The target, a bacterial uroporphyrin-III methyltransferase: MEILEKRIYEKAEKEDGFRILVDRLWPRGMKKEDAHIDLWAKEIAPSNELRKSYHGKEIDFEEFNAKYLKELNENPETEAFLNQIKKHKTITLMTCVKDITISEVPVLKVFLIKKLL

The starting design, an 80-residue minibinder: SLREFLFRATNRVRREGDRLVLAGNPGDKETIFALYDLYLALVGAYVKVYWREVALGLIPDDNAPDYFTEEESEAVAANQ

Predicted complex (target, then binder):
């Protein structure tokens, strides 16, 4: 399995495989027909409260990581999401955050690796 | 950059029997999962440095995402 990351505004490529938007809210400046997403996993994204706390710098990455993992583990939609994505050799996790490193993507990526492999 | 290298090194993982293969390098599950834990620790360090530089005015805070409101986002979801 290959788990890639991309900003939603980058050109869609065949090598992206199964394209998943992992933001809870829709990115401004992106038409749905132009996004070329296979799945909008909004229910898997961090809660709005957790996202606002992290972007507002009220919590650091370590606390965000722990809280987001708790949300993922307690979320009834997580099992269905895992079952859907495990069918694909390549998935691309997409966000509108400019620097993907500071987004939820690193946390979600490691969570998926540990659950699926 | 080191950040880009670590990110790309974590992208390709698969199972082969009782082992995992990370970017073409076989290892036991515990070792490879420990490397992913190290990756997250490095992300945490990167975020700390980034926020400090923003707070000092050395770089702009331009990673705030530009989203629709919750109501607008629900309208997009319903129009599938």
């Amino acid at each position: 399995m290959e788990i890639l990351e991309k900003r939603i505004y980058e050109k869609a490529e065949k090598e992206d495989g199964f394209r998943i938007l992992v933001d809870r809210l829709w990115p401004r400046g992106m038409k749905k027909e132009d996004a070329h997403i296979d799945l909008w996993a909004k229910e898997i994204a961090p809660s709005n409260e957790l996202r606002k706390s992290y972007h507002g710098k009220e919590i650091d990455f370590e606390e965000f990581n722990a809280k987001y993992l708790k949300e993922l583990n307690e979320n009834p939609e997580t099992e269905a999401f895992l079952n859907q994505i495990k069918k694909h050799k390549t998935i691309t996790l997409m966000t509108c955050v400019k620097d993907i490193t500071i987004s939820e993507v690193p946390v979600l990526k490691v969570f998926l690796i540990k659950k699926l492999l | 950059s080191l950040r880009e290298f670590l990110f790309r090194a974590t992208n390709r993982v698969r199972r082969e029997g009782d082992r995992l293969v990370l970017a073409g390098n076989p290892g036991d599950k515990e070792t490879i999962f420990a490397l992913y834990d190290l990756y997250l620790a490095l992300v945490g360090a990167y975020v700390k440095v980034y926020w400090r530089e923003v707070a000092l005015g050395l770089i702009p805070d331009d990673n705030a995402p530009d989203y629709f409101t919750e109501e607008e986002s629900e309208a997009v979801a319903a129009n599938q």

The site has three parts. The binder's first helix lies by the target's N-terminal residues and K109. Its second helix covers a largely nonpolar patch formed by target F61, I102, P106 and V110. The following loop and third helix reach past target D99 to L25, W26 and R28. All structures and effects described here come from computation, not from experiment.

The first candidate makes the binder mutations N11→H, F68→L and V76→M. N11 touches target I3 and L4, F68 rests on target W26 and R28, and V76 meets target W26, K32 and W40. The candidate ranks better than the start and becomes the current lead, carrying all three mutations forward. H11 contacts target L4, E5 and K109, while L68 and M76 keep their predecessors' partners. The rearrangement around H11 may matter, but no single mutation can be credited.

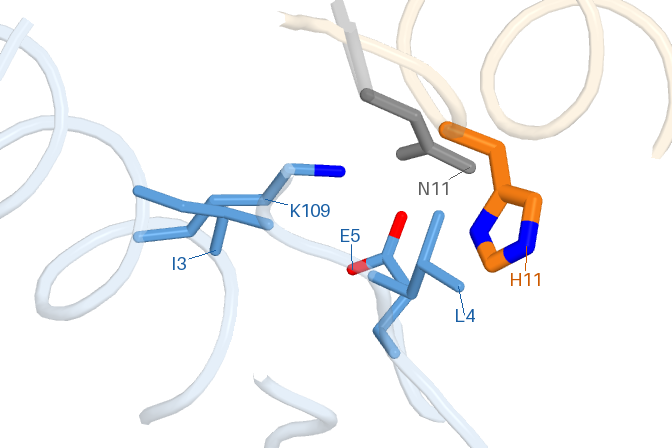
N11→H beside target I3, L4, E5 and K109, with the old side chain gray, the new one orange and target residues blue. Throughout, dashed lines are the polar contacts of just the one model drawn; the text follows the consensus of the predictions, so the two can differ.

Next come A64→L and E70→T. Binder A64 has no steady partner, whereas E70 lies against target L25 and N48 and pairs with K52. Computed binding holds level, and the lead stays. L64 only grazes target H55 and K57, and T70 gives up the salt bridge, which thus appears dispensable.

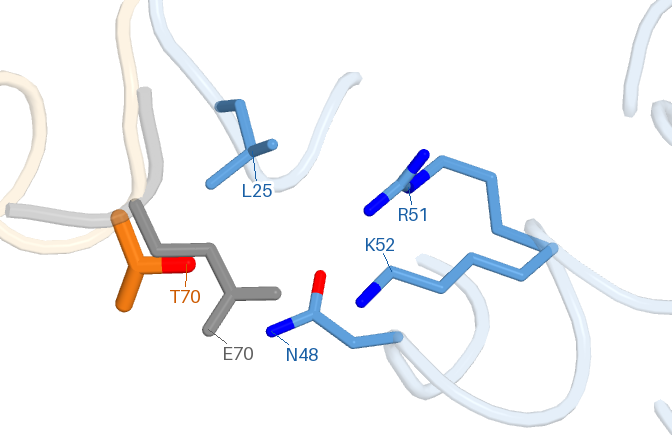
E70→T with target L25, N48, R51 and K52.

R12→T, N63→D and D66→Y replace binder residues that respectively pair with target E2, hydrogen-bond to the backbone of target D99, and pair with target R28. The combination is predicted to impair binding and is dropped. Both salt bridges vanish and D63 loses steady contact, although Y66 retains a backbone bond to R28. Any of these losses could be responsible, and a new carboxylate near D99 is probably unwelcome.

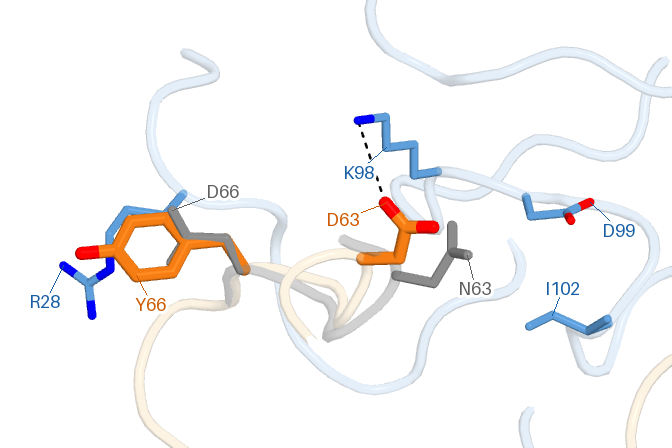
D66→Y and N63→D with target R28, K98, D99 and I102.

Another candidate combines N63→T, L68→A and M76→V, where the old residues touch target D99 and I102, W26 and R28, and W26, K32 and W40, respectively. It ranks alongside the lead and is not kept. T63 contacts only I102, while A68 and V76 preserve their backbone hydrogen bonds. Such bonds need no particular side chain, which may explain the tolerance.

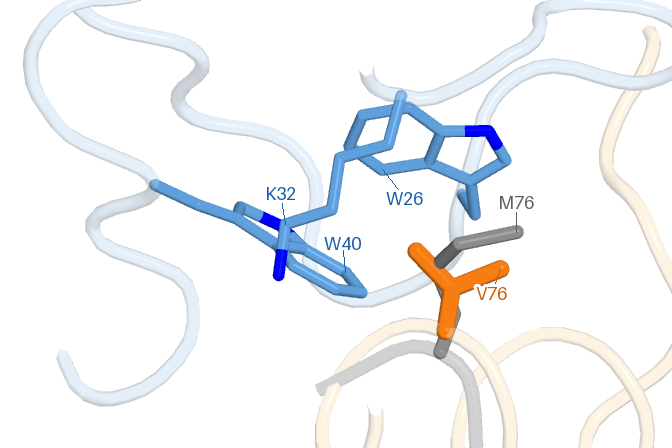
M76→V with target W26, K32 and W40.

T10→V and Y67→W follow. Binder T10 makes a backbone hydrogen bond to target K109, while Y67 bonds to target D23 and R28 and sits against L25 and C96. Computed binding goes up sharply, and both mutations enter the current lead. W67 keeps the tyrosine's contacts and adds target R51 and V97. V10 merely brushes target T101, but nearby binder H11 now hydrogen-bonds to T101 and binder R14 pairs with target E5. Either the broader ring or a resettled first helix could account for the gain.

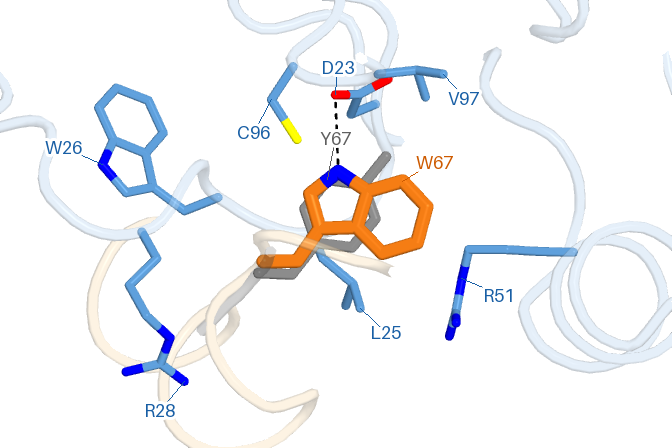
Y67→W among target D23, L25, R28, R51, C96 and V97.

The next mutations are V10→N, D66→Q and S73→F. In the lead, V10 skims target T101, D66 bonds backbone to backbone with target R28, and S73 touches target L25 and hydrogen-bonds to the W26 backbone. This candidate ranks far worse and is discarded. Q66 keeps its bond, but F73 loses the serine's and leans on target W26, K32 and W40. With N10, the first helix also loses its bonds to target T101 and E5, so the damage may lie at either end of the interface.

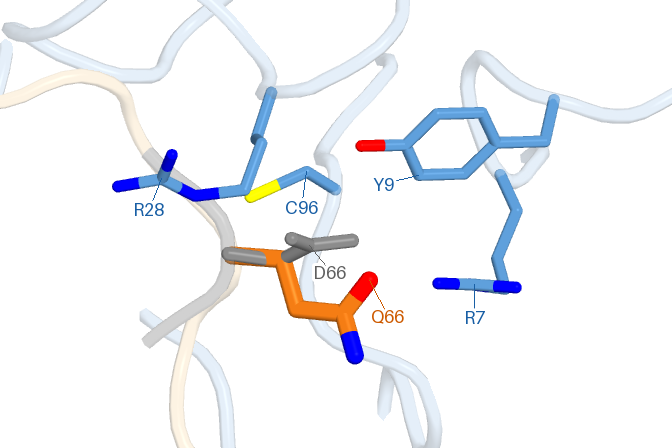
D66→Q near target R7, Y9, R28 and C96.

V43→I, L58→E and M76→V are tried together. Binder V43 rests on target F61 and T101, L58 has no lasting contact, and M76 lies against target W26, K32 and W40. Predicted binding hardly moves, leaving the lead in place. I43 additionally reaches target P106, E58 remains unengaged, and V76 still meets W26 and W40. The nonpolar swaps seem conservative enough to preserve the fit.

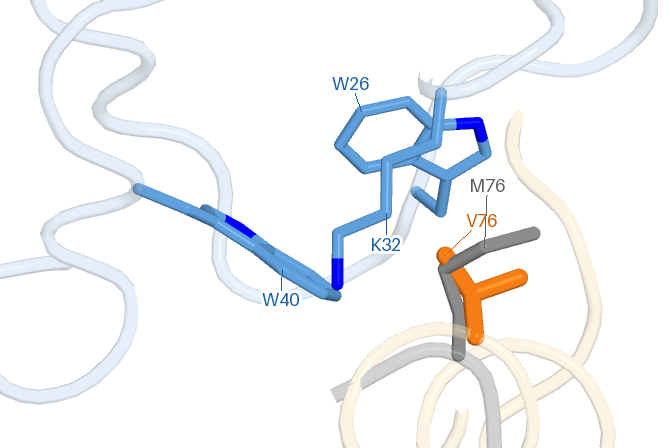
M76→V against target W26, K32 and W40.

F7→L, W51→R and W67→Y alter three binder aromatics. F7 lightly touches target D99 and T101, W51 lies on target Y54 and K57, and W67 occupies the site around target D23 and V97. The candidate matches the lead in silico and is set aside. L7 settles on T101, and R51 bonds to the backbone of target Y54 and I59. Y67 loses V97 but keeps its hydrogen bonds, suggesting that tryptophan is not essential, unless the other mutations compensate.

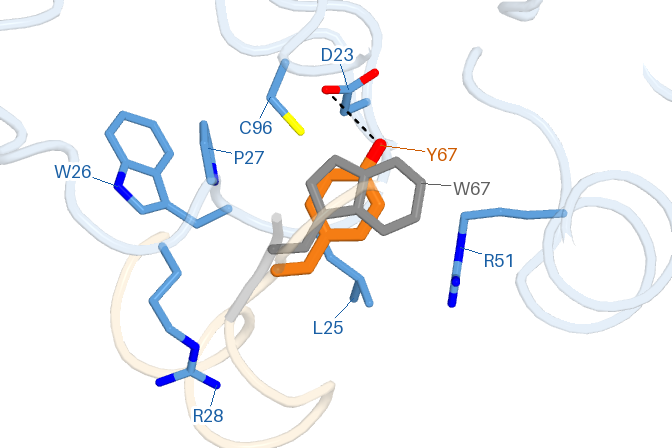
W67→Y with target D23, L25, R28, R51 and C96.

In D37→W with W51→K, the outgoing aspartate forms a salt bridge with target K114, and the outgoing tryptophan covers target Y54 and K57. The ranking is essentially unchanged, and neither is adopted. W37 finds no steady partner, while K51 contacts K57 and the backbone of target I59. Binder K48 gains a bridge to target D60, perhaps offsetting the lost one.

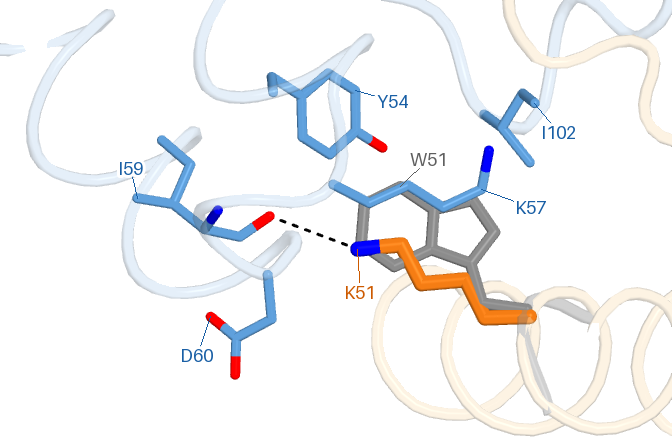
W51→K beside target Y54, K57, I59 and D60.

V43→I and W67→Y then recur as a pair, with the old valine on target F61 and T101 and the old tryptophan reaching target V97. Computed binding stays about the same, so the lead stands. Again I43 gains target P106 and Y67 relinquishes V97. Since tyrosine is tolerated in two settings, the earlier large gain may owe more to T10→V, though that mutation is not tested alone.

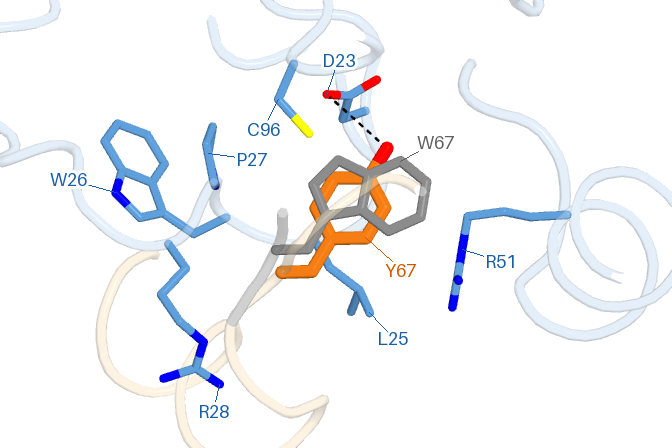
W67→Y amid target D23, L25, R28, R51 and C96.

A further candidate carries F7→L, A64→R and M76→V. Binder F7 skims target D99 and T101, A64 lacks a stable contact, and M76 adjoins target W26, K32 and W40. It ranks even with the lead, which is retained. L7 rests on T101, R64 engages nothing, and V76 keeps the methionine's partners, so methionine's extra length appears to add little.

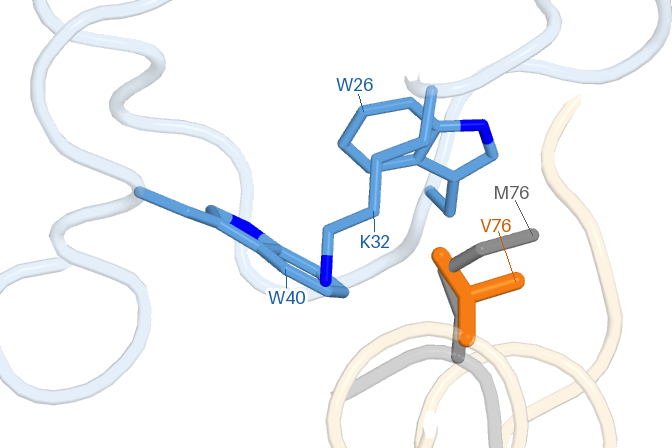
M76→V alongside target W26, K32 and W40.

Y46→I, L68→Y and A77→Y come next. Binder Y46 hydrogen-bonds to target D99 and covers T101 and I102, L68 touches target W26 and R28, and A77 touches target W40 and K42. The candidate underperforms in silico and is rejected. Y68 adds target P27 and Y77 spreads onto target W26 and K32, but I46 loses the hydrogen bond and scarcely reaches the surface. Removing that ring is a plausible cause, though the added bulk elsewhere may contribute.

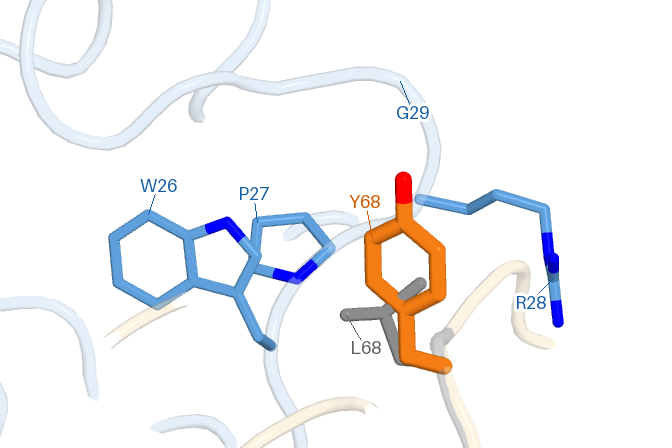
L68→Y with target W26, P27, R28 and G29.

Y46→W is tried with V21→T and D37→S. Beforehand, binder Y46 bonds to target D99, V21 grazes target M1, I113 and L117, and D37 pairs with target K114. No appreciable change in binding is predicted, and the lead remains. T21 and S37 make only faint contact. W46 lacks the hydrogen bond but still covers target D99, T101 and I102, suggesting that aromatic surface matters more here than the hydroxyl.

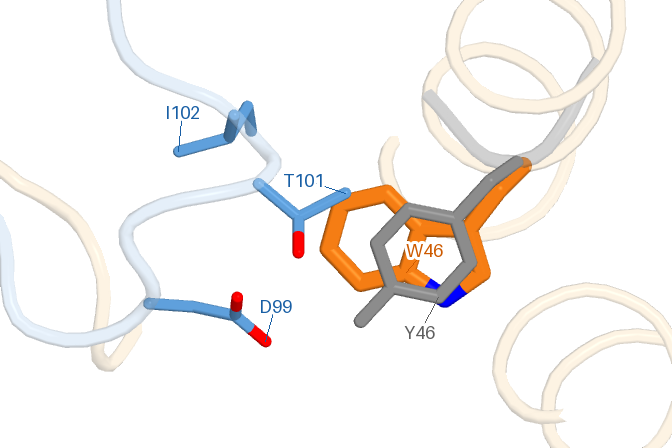
Y46→W over target D99, T101 and I102.

The next set is V10→I, L40→F and E70→R. Binder V10 is at the fringe of target T101, L40 sits on target F61, P106 and V110, and E70 pairs with target R51 and K52. Computed binding goes down, and the set is dropped. I10 meets T101 more fully and F40 adds target V107, while R70 forfeits both salt bridges. Because neutral threonine is tolerated at position 70, charge repulsion is a likelier explanation than the lost bridges, though crowding by I10 or F40 is also possible.

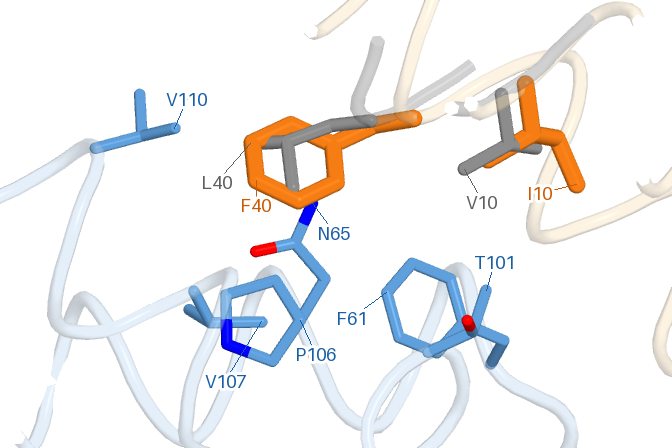
L40→F and V10→I with target F61, T101, P106, V107 and V110.

V43→I is also paired with S73→N. The valine contacts target F61 and T101, and the serine contacts target L25 and the W26 backbone. This candidate ranks about equal to the lead and does not replace it. I43 reaches target P106, and binder W67 loses its hydrogen bonds with no evident net cost. N73 preserves the bond to W26, unlike phenylalanine, consistent with a preference for a small polar residue.

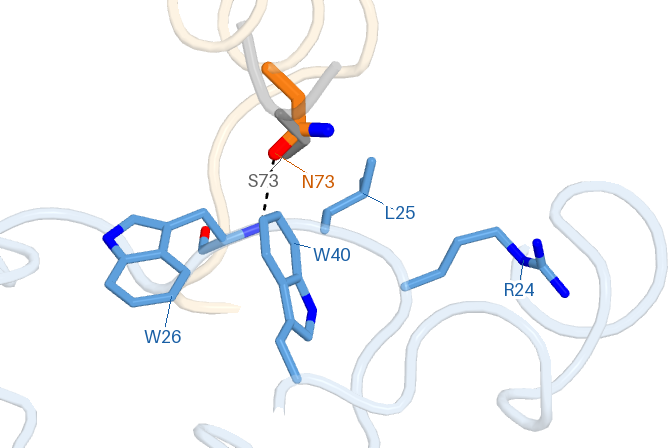
S73→N near target R24, L25, W26 and W40.

D66→E and M76→V change binder residues that bond through their backbones to target R28 and K32, respectively. Predicted binding is steady, and neither mutation is kept. Both bonds survive, as do position 76's contacts with target W26 and W40, which probably explains the indifference.

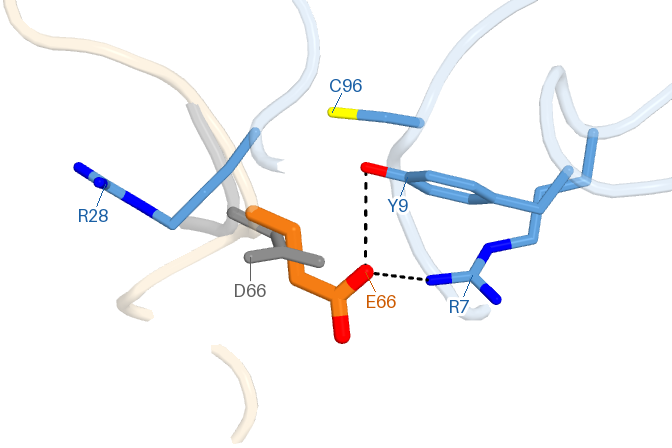
D66→E with target R7, Y9, R28 and C96.

The best design overall carries T10→V, N11→H, Y67→W, F68→L and V76→M. It ranks far better than the start, and its interface is predicted with confidence.

Its sequence: SLREFLFRAVHRVRREGDRLVLAGNPGDKETIFALYDLYLALVGAYVKVYWREVALGLIPDDNAPDWLTEEESEAMAANQ

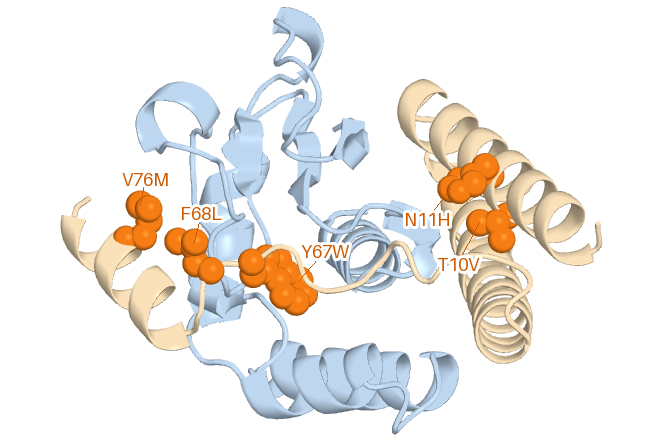
The final complex, with the target pale blue, the binder pale orange and side chains that differ from the start as orange spheres.

The predictions favor a binder whose second helix lays nonpolar side chains, notably L40, V47 and valine or isoleucine at 43, across target F61 and its neighbors, with tyrosine or tryptophan at 46 over target D99, T101 and I102. They also favor the first helix bearing V10 and H11. Binder position 67 accepts either tryptophan or tyrosine beside target D23, and position 73 appears to suit a small hydrogen-bonding residue facing target W26. Binder positions 66, 68 and 76 bond through the backbone and allow some side-chain variety, as do the changeable contacts at 37 and 51.

The cautions are inferred from combined mutations. In the binder, the predictions disfavor asparagine or isoleucine at 10, loss of the ring at 46, an acid at 63 beside target D99, a positive charge at 70 beside target R51 and K52, and a bulky aromatic at 73.